Engineer: The target is the toxin-antitoxin system YwqK family antitoxin from Hahella sp. KA22: MRKGSAMSQIDESLLEFNDDDLLVFEGKPYTGETFLNYAGGNIKRAMSYDNGLPSGCCKEWYESGQLKREWLAVRSQGASEEKQYYENGVTLSIRLTEHNIETSYEKYNESGELVEQRKLEANSPMAKVLERMRNVHA

The starting nanobody, numbered sequentially along its chain, is: QVQLQESGGGLVQPGGSLRLSCAASGSFSRFFFMGWYRQAPGKQRELVAAITSGGFTVYADSVKGRFTISRDNAKNTVYLQMNSLKPEDTAVYYCTAQGRIDNETYWGQGTQVTVSS

Predicted structure:
């Protein structure tokens, strides 16, 4: 029930985004924790928010209870590092994002060897989206 | 928990038009951006167009002026209007969306677009 989650939290399914893309609860930008459970009751996801934006520790688990994914969100506009894991705890991937746009990605096999790598290209269409978001939120 | 469903693909003659739609379903389906990628046989998947929740759009150079992306935020639906279609536009078109809460990238099953004389 309380596996891997904070004490003060709201079920993620009760929340909505407003027209400014802020997460709201009862009409107000939400500050606090959220959780989502698998159908069997085990925790699937825990998020932290500050005034409607992801801010702080965010985690997802396999239904077995093993950590699947974690990232530390910075409040609004921030860069984030995300790590994913195989169910046995070996690192599967490391992703960097800014404004939710992937800026780099590395994937490893279960032996720890790098098997995929991506970097955001400066002239690509998605780099233009990132630059737009930086200017809007700067 | 989010599912994307494409529709609107098909066979069309060169110079013709098609409109693709992609509806997102599932609880808690909010997206930073939605968009379309395509993949022709033997080629790498490539971005066609993307649109942010605020309406900013980007296009691949090969489709600028011919394709228009739009979205209906209330319906969680993205559209791709494809005009002046060419044989080189033949591909499977995949809808994509970036989840705002879970930071995941979601993909549809794809819809075939075939431009043949």

Analyst: Every structure and binding effect here is computed by a prediction model, not measured in a laboratory.

Engineer: What does Phe56Tyr/Tyr59Leu/Arg100Lys do to the binder's affinity?

Analyst: It lowers predicted affinity, so the starting design remains the baseline. In CDR3, Lys100 forms a salt bridge with target Asp21 but loses arginine's hydrogen bond to that residue's backbone. In CDR2, Leu59 gives up a faint contact with target Pro125, while Tyr56 lies against the target's helical Val129 and Arg132 as phenylalanine did. No swap can be blamed alone.

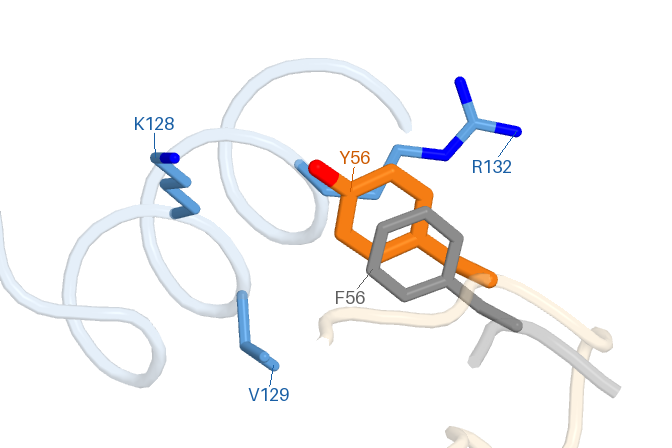
Phe56Tyr is shown with the old side chain gray, the new one orange, and target Lys128, Val129 and Arg132 blue. Throughout, dashed lines are the polar contacts of just the one model drawn; the text follows the consensus of the predictions, so the two can differ.

Engineer: Does the Thr52Phe/Phe56Tyr/Asn103Gln variant lose affinity?

Analyst: No, it gains predicted affinity, and all three swaps enter the baseline. In CDR2, Thr52 only grazed target Val129, whereas Phe52 reaches target Ile101, Met126 and Val129, plausibly burying a hydrophobic patch. In CDR3, the longer Gln103 keeps the backbone hydrogen bond to target Arg69 and adds hydrogen bonds to target Trp71 and Asn100. Either could help, while position 56 keeps the same partners.

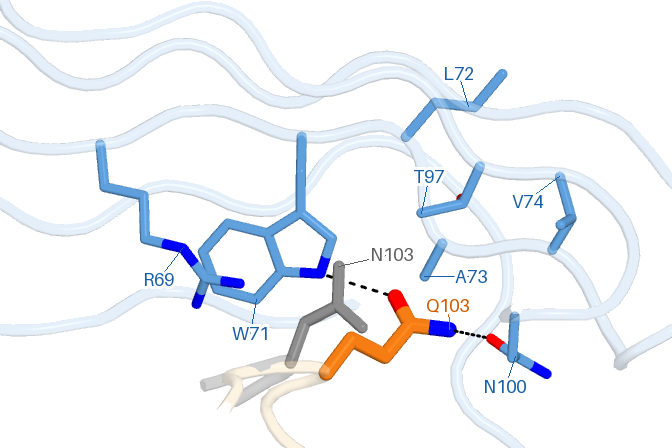
Asn103Gln is shown with target Arg69, Trp71, Ala73 and Asn100.

Engineer: How does Ala50Leu/Phe52Leu/Asp102Val alter the interaction?

Analyst: The predicted interaction is greatly diminished, and the baseline stands. Binder Leu50 gains contact with target Met126, but Leu52 retains only Val129 of the ring's target partners. Binder Val102 also loses the backbone hydrogen bond to target Arg69. Valine has the same backbone groups as aspartate, so the loop probably sits differently.

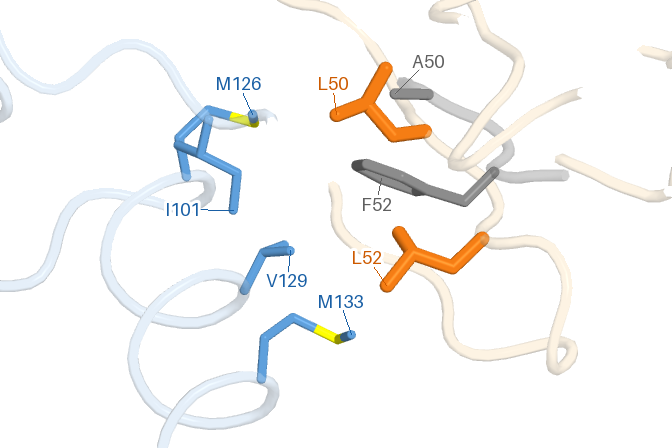
Phe52Leu and Ala50Leu appear with target Ile101, Met126, Val129 and Met133.

Engineer: Would Phe28Leu/Phe32Ser/Gln103Arg bind any differently from the baseline?

Analyst: Yes, more weakly in the prediction, so the swaps are dropped. CDR1 loses two aromatic contacts, Phe28 with target Glu12 and Phe17, and Phe32 with target Asn100. The smaller replacements may not reach. Binder Arg103 rests against target Trp71 without glutamine's hydrogen bonds.

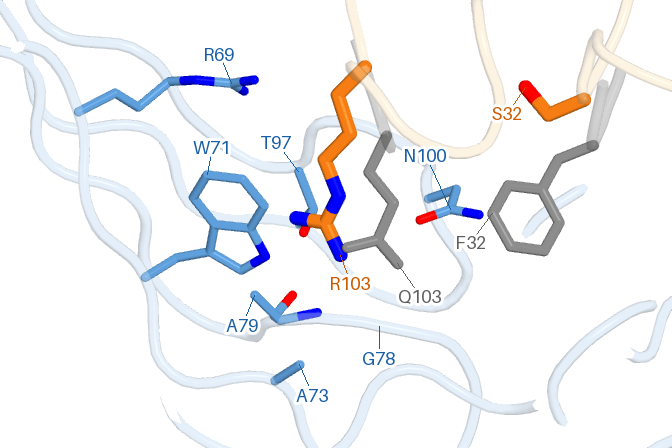
Gln103Arg and Phe32Ser are drawn with target Arg69, Trp71 and Asn100.

Engineer: Good or bad for binding: Arg100Tyr/Ile101Leu/Gln103His?

Analyst: Bad, by prediction, and none is kept. Binder Tyr100 picks up target Phe17, and Leu101 adds target Leu23 to isoleucine's contacts. However, binder His103 merely leans on target Trp71, giving up glutamine's hydrogen bonds. That polar loss may outweigh the extra hydrophobic packing.

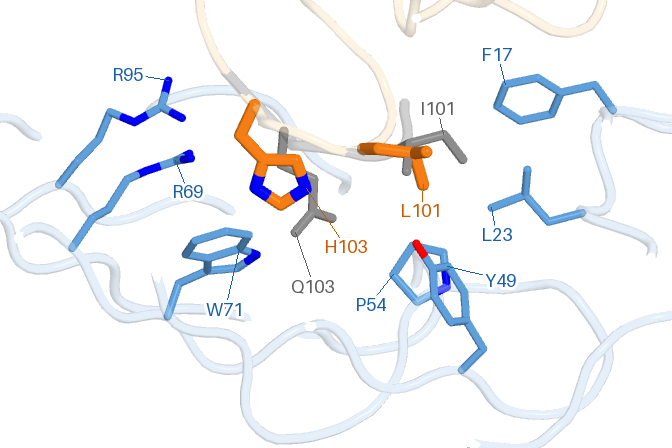
Ile101Leu and Gln103His are shown with target Phe17, Leu23, Pro54 and Trp71.

Engineer: What does Arg30Leu/Phe32Leu/Tyr59His do to affinity?

Analyst: It lowers predicted affinity sharply, leaving the baseline unchanged. Binder Leu30 still meets target Phe17 but, being uncharged, cannot replace arginine's salt bridge to target Asp21. Positions 32 and 59 keep their contacts. Elsewhere, binder Phe28 loses target Glu12 and binder Gln98 loses its hydrogen bond to the backbone of target Asn100, so the cost may extend beyond the swapped residues.

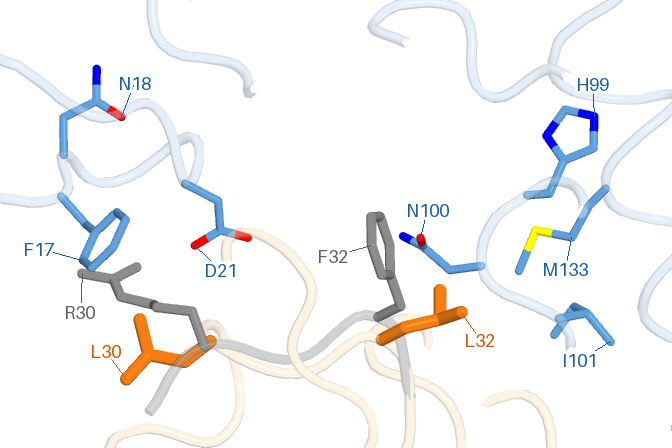
Phe32Leu and Arg30Leu appear with target Phe17, Asp21 and Asn100.

Engineer: Does the Phe32Asn/Thr57Ile/Thr105Asp variant lose affinity?

Analyst: No, predicted affinity rises, and this becomes the baseline. Binder Asn32 lies against target Asn100 as phenylalanine did, and position 57 has no lasting contact before or after. Binder Asp105 trades threonine's faint contact with target Arg95 for a place near the similarly charged target Glu102. These contacts do not explain the gain.

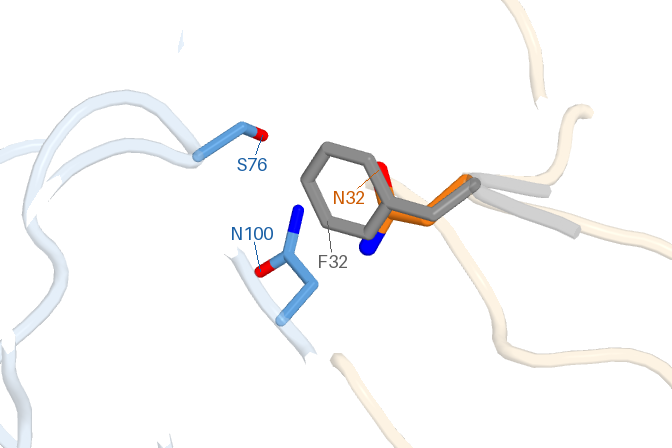
Phe32Asn is shown with target Ser76 and Asn100.

Engineer: How does Asn32Leu/Tyr56Gly/Tyr59Ala alter the interaction?

Analyst: It is predicted to be much weaker, so the baseline holds. The variant cannot be placed reliably on the target, leaving its contacts unknown. Glycine removes the ring that covered target Val129 and Arg132 and may loosen CDR2. The swaps at 32, beside target Asn100, and at 59, near target Pro125, could also contribute.

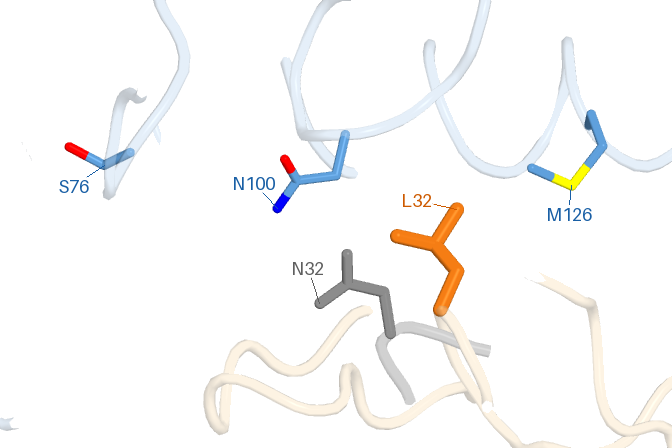
Asn32Leu is drawn with target Ser76, Asn100 and Met126.

Engineer: Would Tyr56Gln/Val58Glu/Gln103Tyr bind any differently from the baseline?

Analyst: Yes, far more weakly as modelled, and it is discarded. Again there is no trustworthy bound arrangement. In the baseline, binder Tyr56 and Val58 together cover target Pro125, Val129 and Arg132, a largely nonpolar surface that may suit an amide and an acid poorly. The third swap removes the glutamine that hydrogen-bonded to target Trp71.

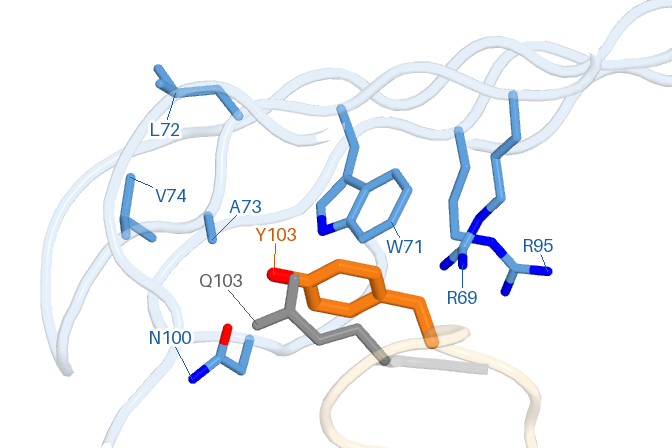
Gln103Tyr appears with target Arg69, Trp71 and Asn100.

Engineer: Good or bad for binding: Arg30Tyr/Ala50Phe/Ile101Asp?

Analyst: Very bad, the prediction says, so nothing carries forward. The new pose is too uncertain to read, but the old contacts suggest reasons. Binder Ile101 sat against target Phe17, Leu23 and Pro54, where burying aspartate's charge would be costly. Binder Tyr30 cannot form the salt bridge to target Asp21, and Phe50 might crowd target Met126, which alanine just brushed.

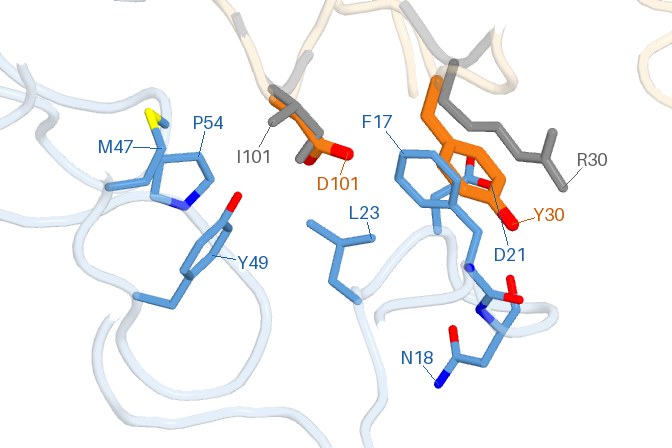
Ile101Asp and Arg30Tyr are overlaid on the baseline's pose, with target Phe17, Asp21, Leu23 and Pro54.

Engineer: What does Phe28Pro/Asn32Glu/Asp105Thr do to affinity?

Analyst: It cuts computed affinity greatly, and the baseline stays. Binder Pro28 loses target Glu12 and Phe17, Glu32 hardly reaches target Asn100, and Thr105 escapes the nearby negative charge but finds no steady partner. The whole binder also shifts, with Phe52 leaving target Met126 and Val129. Changes in one loop may therefore unseat another.

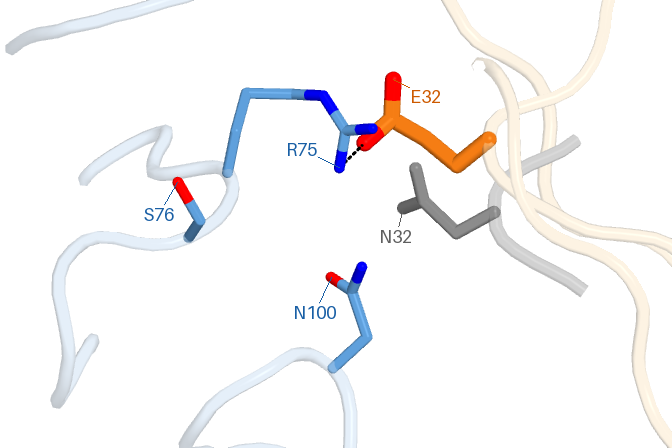
Asn32Glu is shown with target Arg75, Ser76 and Asn100.

Engineer: Does the Phe52Trp/Tyr56Trp/Tyr59Glu variant lose affinity?

Analyst: Yes, predicted affinity falls, so it is set aside. Binder Trp52 keeps target Val129 and Met133 but loses Met126. Binder Trp56 keeps target Arg132 while exchanging Val129 for Met133, and position 59 still only skims target Pro125. The larger rings may fit this helix less snugly.

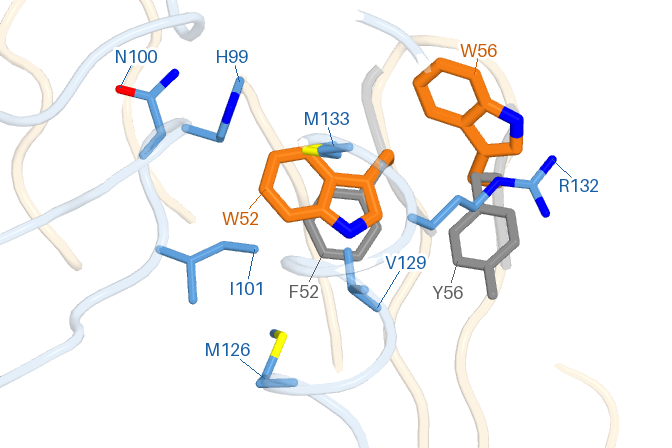
Phe52Trp and Tyr56Trp appear with target Met126, Val129, Arg132 and Met133.

Engineer: How does Phe28Leu/Val58Ala/Gln103Asn alter the interaction?

Analyst: The modelled interaction is diminished, and the baseline remains. Binder Leu28 loses target Glu12 and Phe17, while Ala58 keeps target Pro125 but not Val129. Binder Asn103, one carbon shorter than glutamine, misses the hydrogen bond to target Trp71. Each smaller side chain gives something up, but this trial cannot separate their costs.

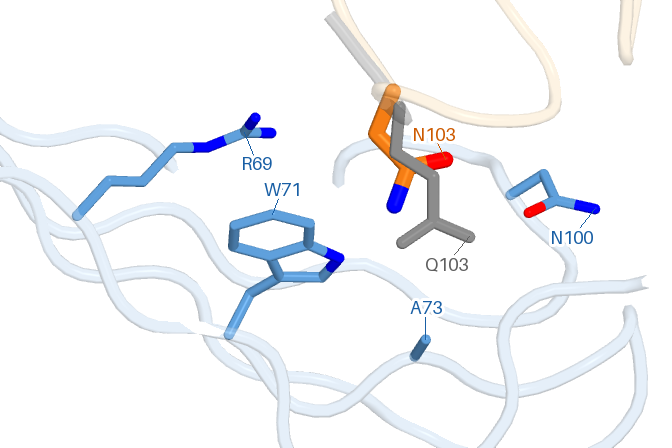
Gln103Asn is drawn with target Arg69, Trp71, Ala73 and Asn100.

Engineer: Would Phe28Tyr/Phe52Leu/Val58Thr bind any differently from the baseline?

Analyst: Yes, it is expected to bind more weakly and is not adopted. Binder Tyr28 hydrogen-bonds to target Glu12 but leaves target Phe17. Binder Leu52 keeps the ring's partners this time and adds target Ile101, while Thr58 adds a hydrogen bond to the backbone of target Pro125. Lost aromatic packing may matter more than new hydrogen bonds, which must compete with water, though the contacts do not settle it.

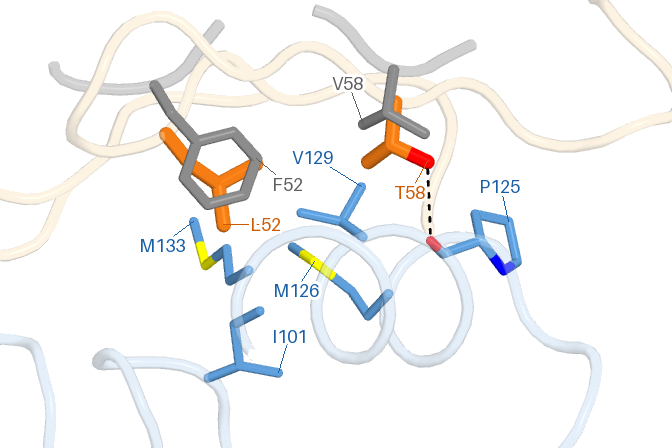
Phe52Leu and Val58Thr are shown with target Ile101, Pro125, Met126 and Val129.

Engineer: Good or bad for binding: Ser29Val/Val58Ala/Glu104Arg?

Analyst: Good, as predicted by the model, and all three join the baseline. Binder Glu104 formed a salt bridge with target Arg69 but sat near target Glu60 and Glu82. Arg104 pairs with target Glu60 instead, which may suit this acidic neighborhood despite the nearby Arg69. Position 29 makes no steady contact either way, and Ala58 again gives up target Val129. The charge reversal is a plausible cause, but it is not isolated.

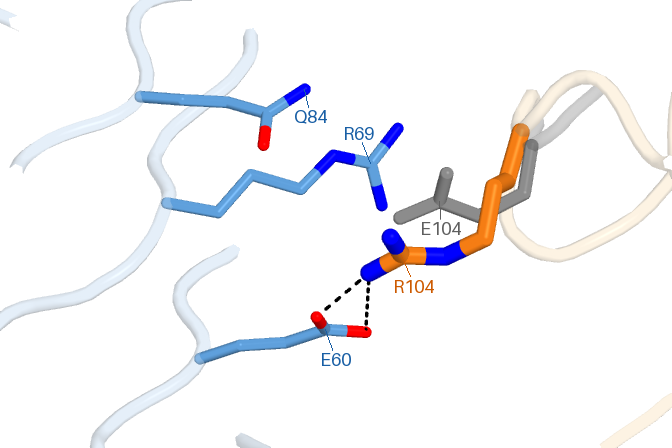
Glu104Arg appears with target Glu60, Arg69 and Gln84.

Engineer: What does Tyr56Gln/Ala58Trp/Arg104Met do to affinity?

Analyst: It lowers predicted affinity steeply, so the baseline is retained. Binder Gln56 only grazes the target helix where tyrosine covered Val129, Arg132 and Met133. Neutral Met104 rests against target Arg69 but forfeits the salt bridge to target Glu60. Binder Trp58 reaches target Val129, yet Phe52 loses target Ile101 and Met126, perhaps through crowding.

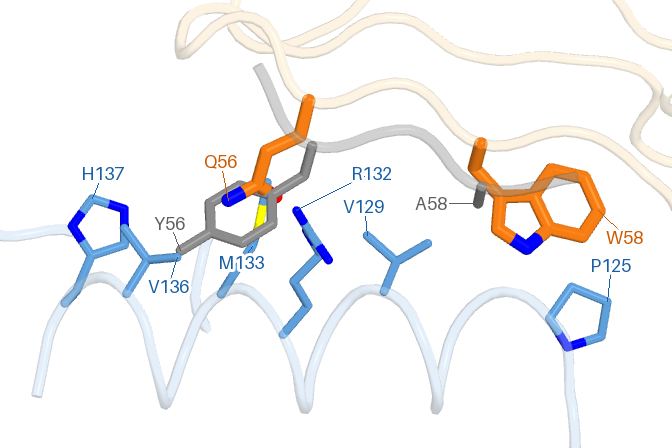
Tyr56Gln and Ala58Trp are drawn with target Pro125, Val129, Arg132 and Met133.

Engineer: Does the Phe28Leu/Phe52Ile/Gln103Pro variant lose affinity?

Analyst: Yes, a large loss is predicted, and the swaps are dropped. Binder Leu28 touches target Glu12 and Phe17 here, exchanging target Leu23 for Leu15, and Ile52 keeps phenylalanine's partners. However, binder positions 102 and 103 both lose their backbone hydrogen bonds to target Arg69, with Pro103 resting on target Trp71 instead. Proline lacks a backbone NH and restricts the chain, so it may disrupt that pairing.

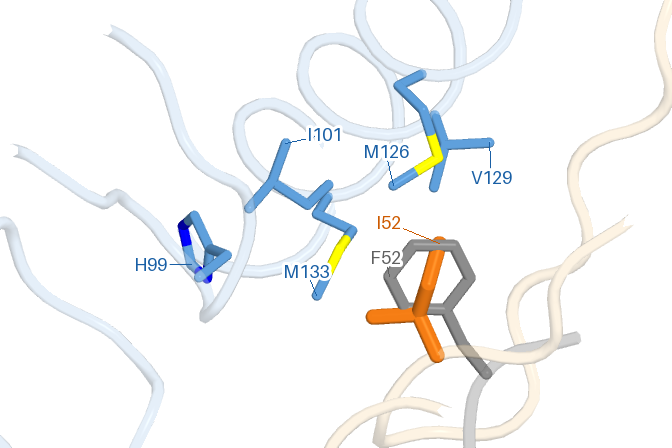
Phe52Ile is shown with target Ile101, Met126, Val129 and Met133.

Engineer: Which design is best overall?

Analyst: The current baseline, carrying Ser29Val/Phe32Asn/Thr52Phe/Phe56Tyr/Thr57Ile/Val58Ala/Asn103Gln/Glu104Arg/Thr105Asp. It is predicted to bind far better than the start, with a confidently modelled interface. Its sequence is: QVQLQESGGGLVQPGGSLRLSCAASGSFVRFNFMGWYRQAPGKQRELVAAIFSGGYIAYADSVKGRFTISRDNAKNTVYLQMNSLKPEDTAVYYCTAQGRIDQRDYWGQGTQVTVSS

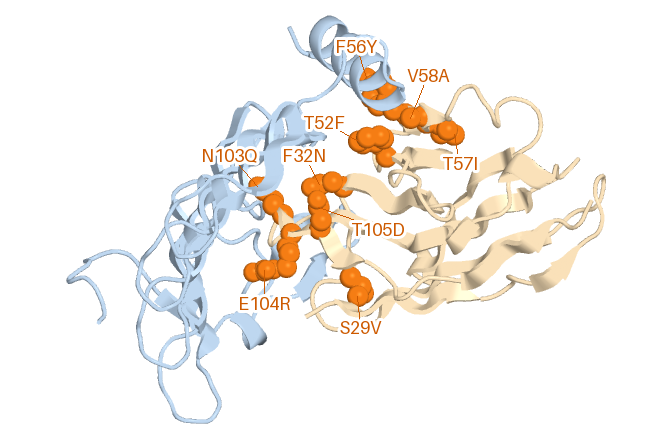
The whole final complex shows the target in pale blue and the binder in pale orange, with side chains that differ from the start as orange spheres.

Engineer: What does this target want from a binder?

Analyst: The predictions favor covering two hydrophobic patches and making polar contacts through CDR3, although grouped swaps make each position's role an inference. On the target helix spanning Pro125 to Met133, they favor the binder's aromatic Phe52 and Tyr56, supported by framework Leu47, with a small alanine tolerated at 58. Around target Phe17 and Leu23, they favor the binder's hydrophobic Phe28 and Ile101, while its positive Arg30 and Arg100 pair with target Asp21.

Along the target's strands, the favored design hydrogen-bonds to target Arg69 through the backbone of Asp102 and Gln103. It also pairs binder Arg104 with target Glu60, and binder Asp105 with target Arg95. The binder's amides Asn32 and Gln98 hydrogen-bond to target Asn100.

The predictions disfavor variants that replace binder Phe28 or Gln103, put aliphatic residues at 52, remove the ring at 56, or enlarge both those rings to tryptophan. They also argue against losing the positive charge at binder position 30, burying an acid at 101, or disturbing the backbone at 102 and 103.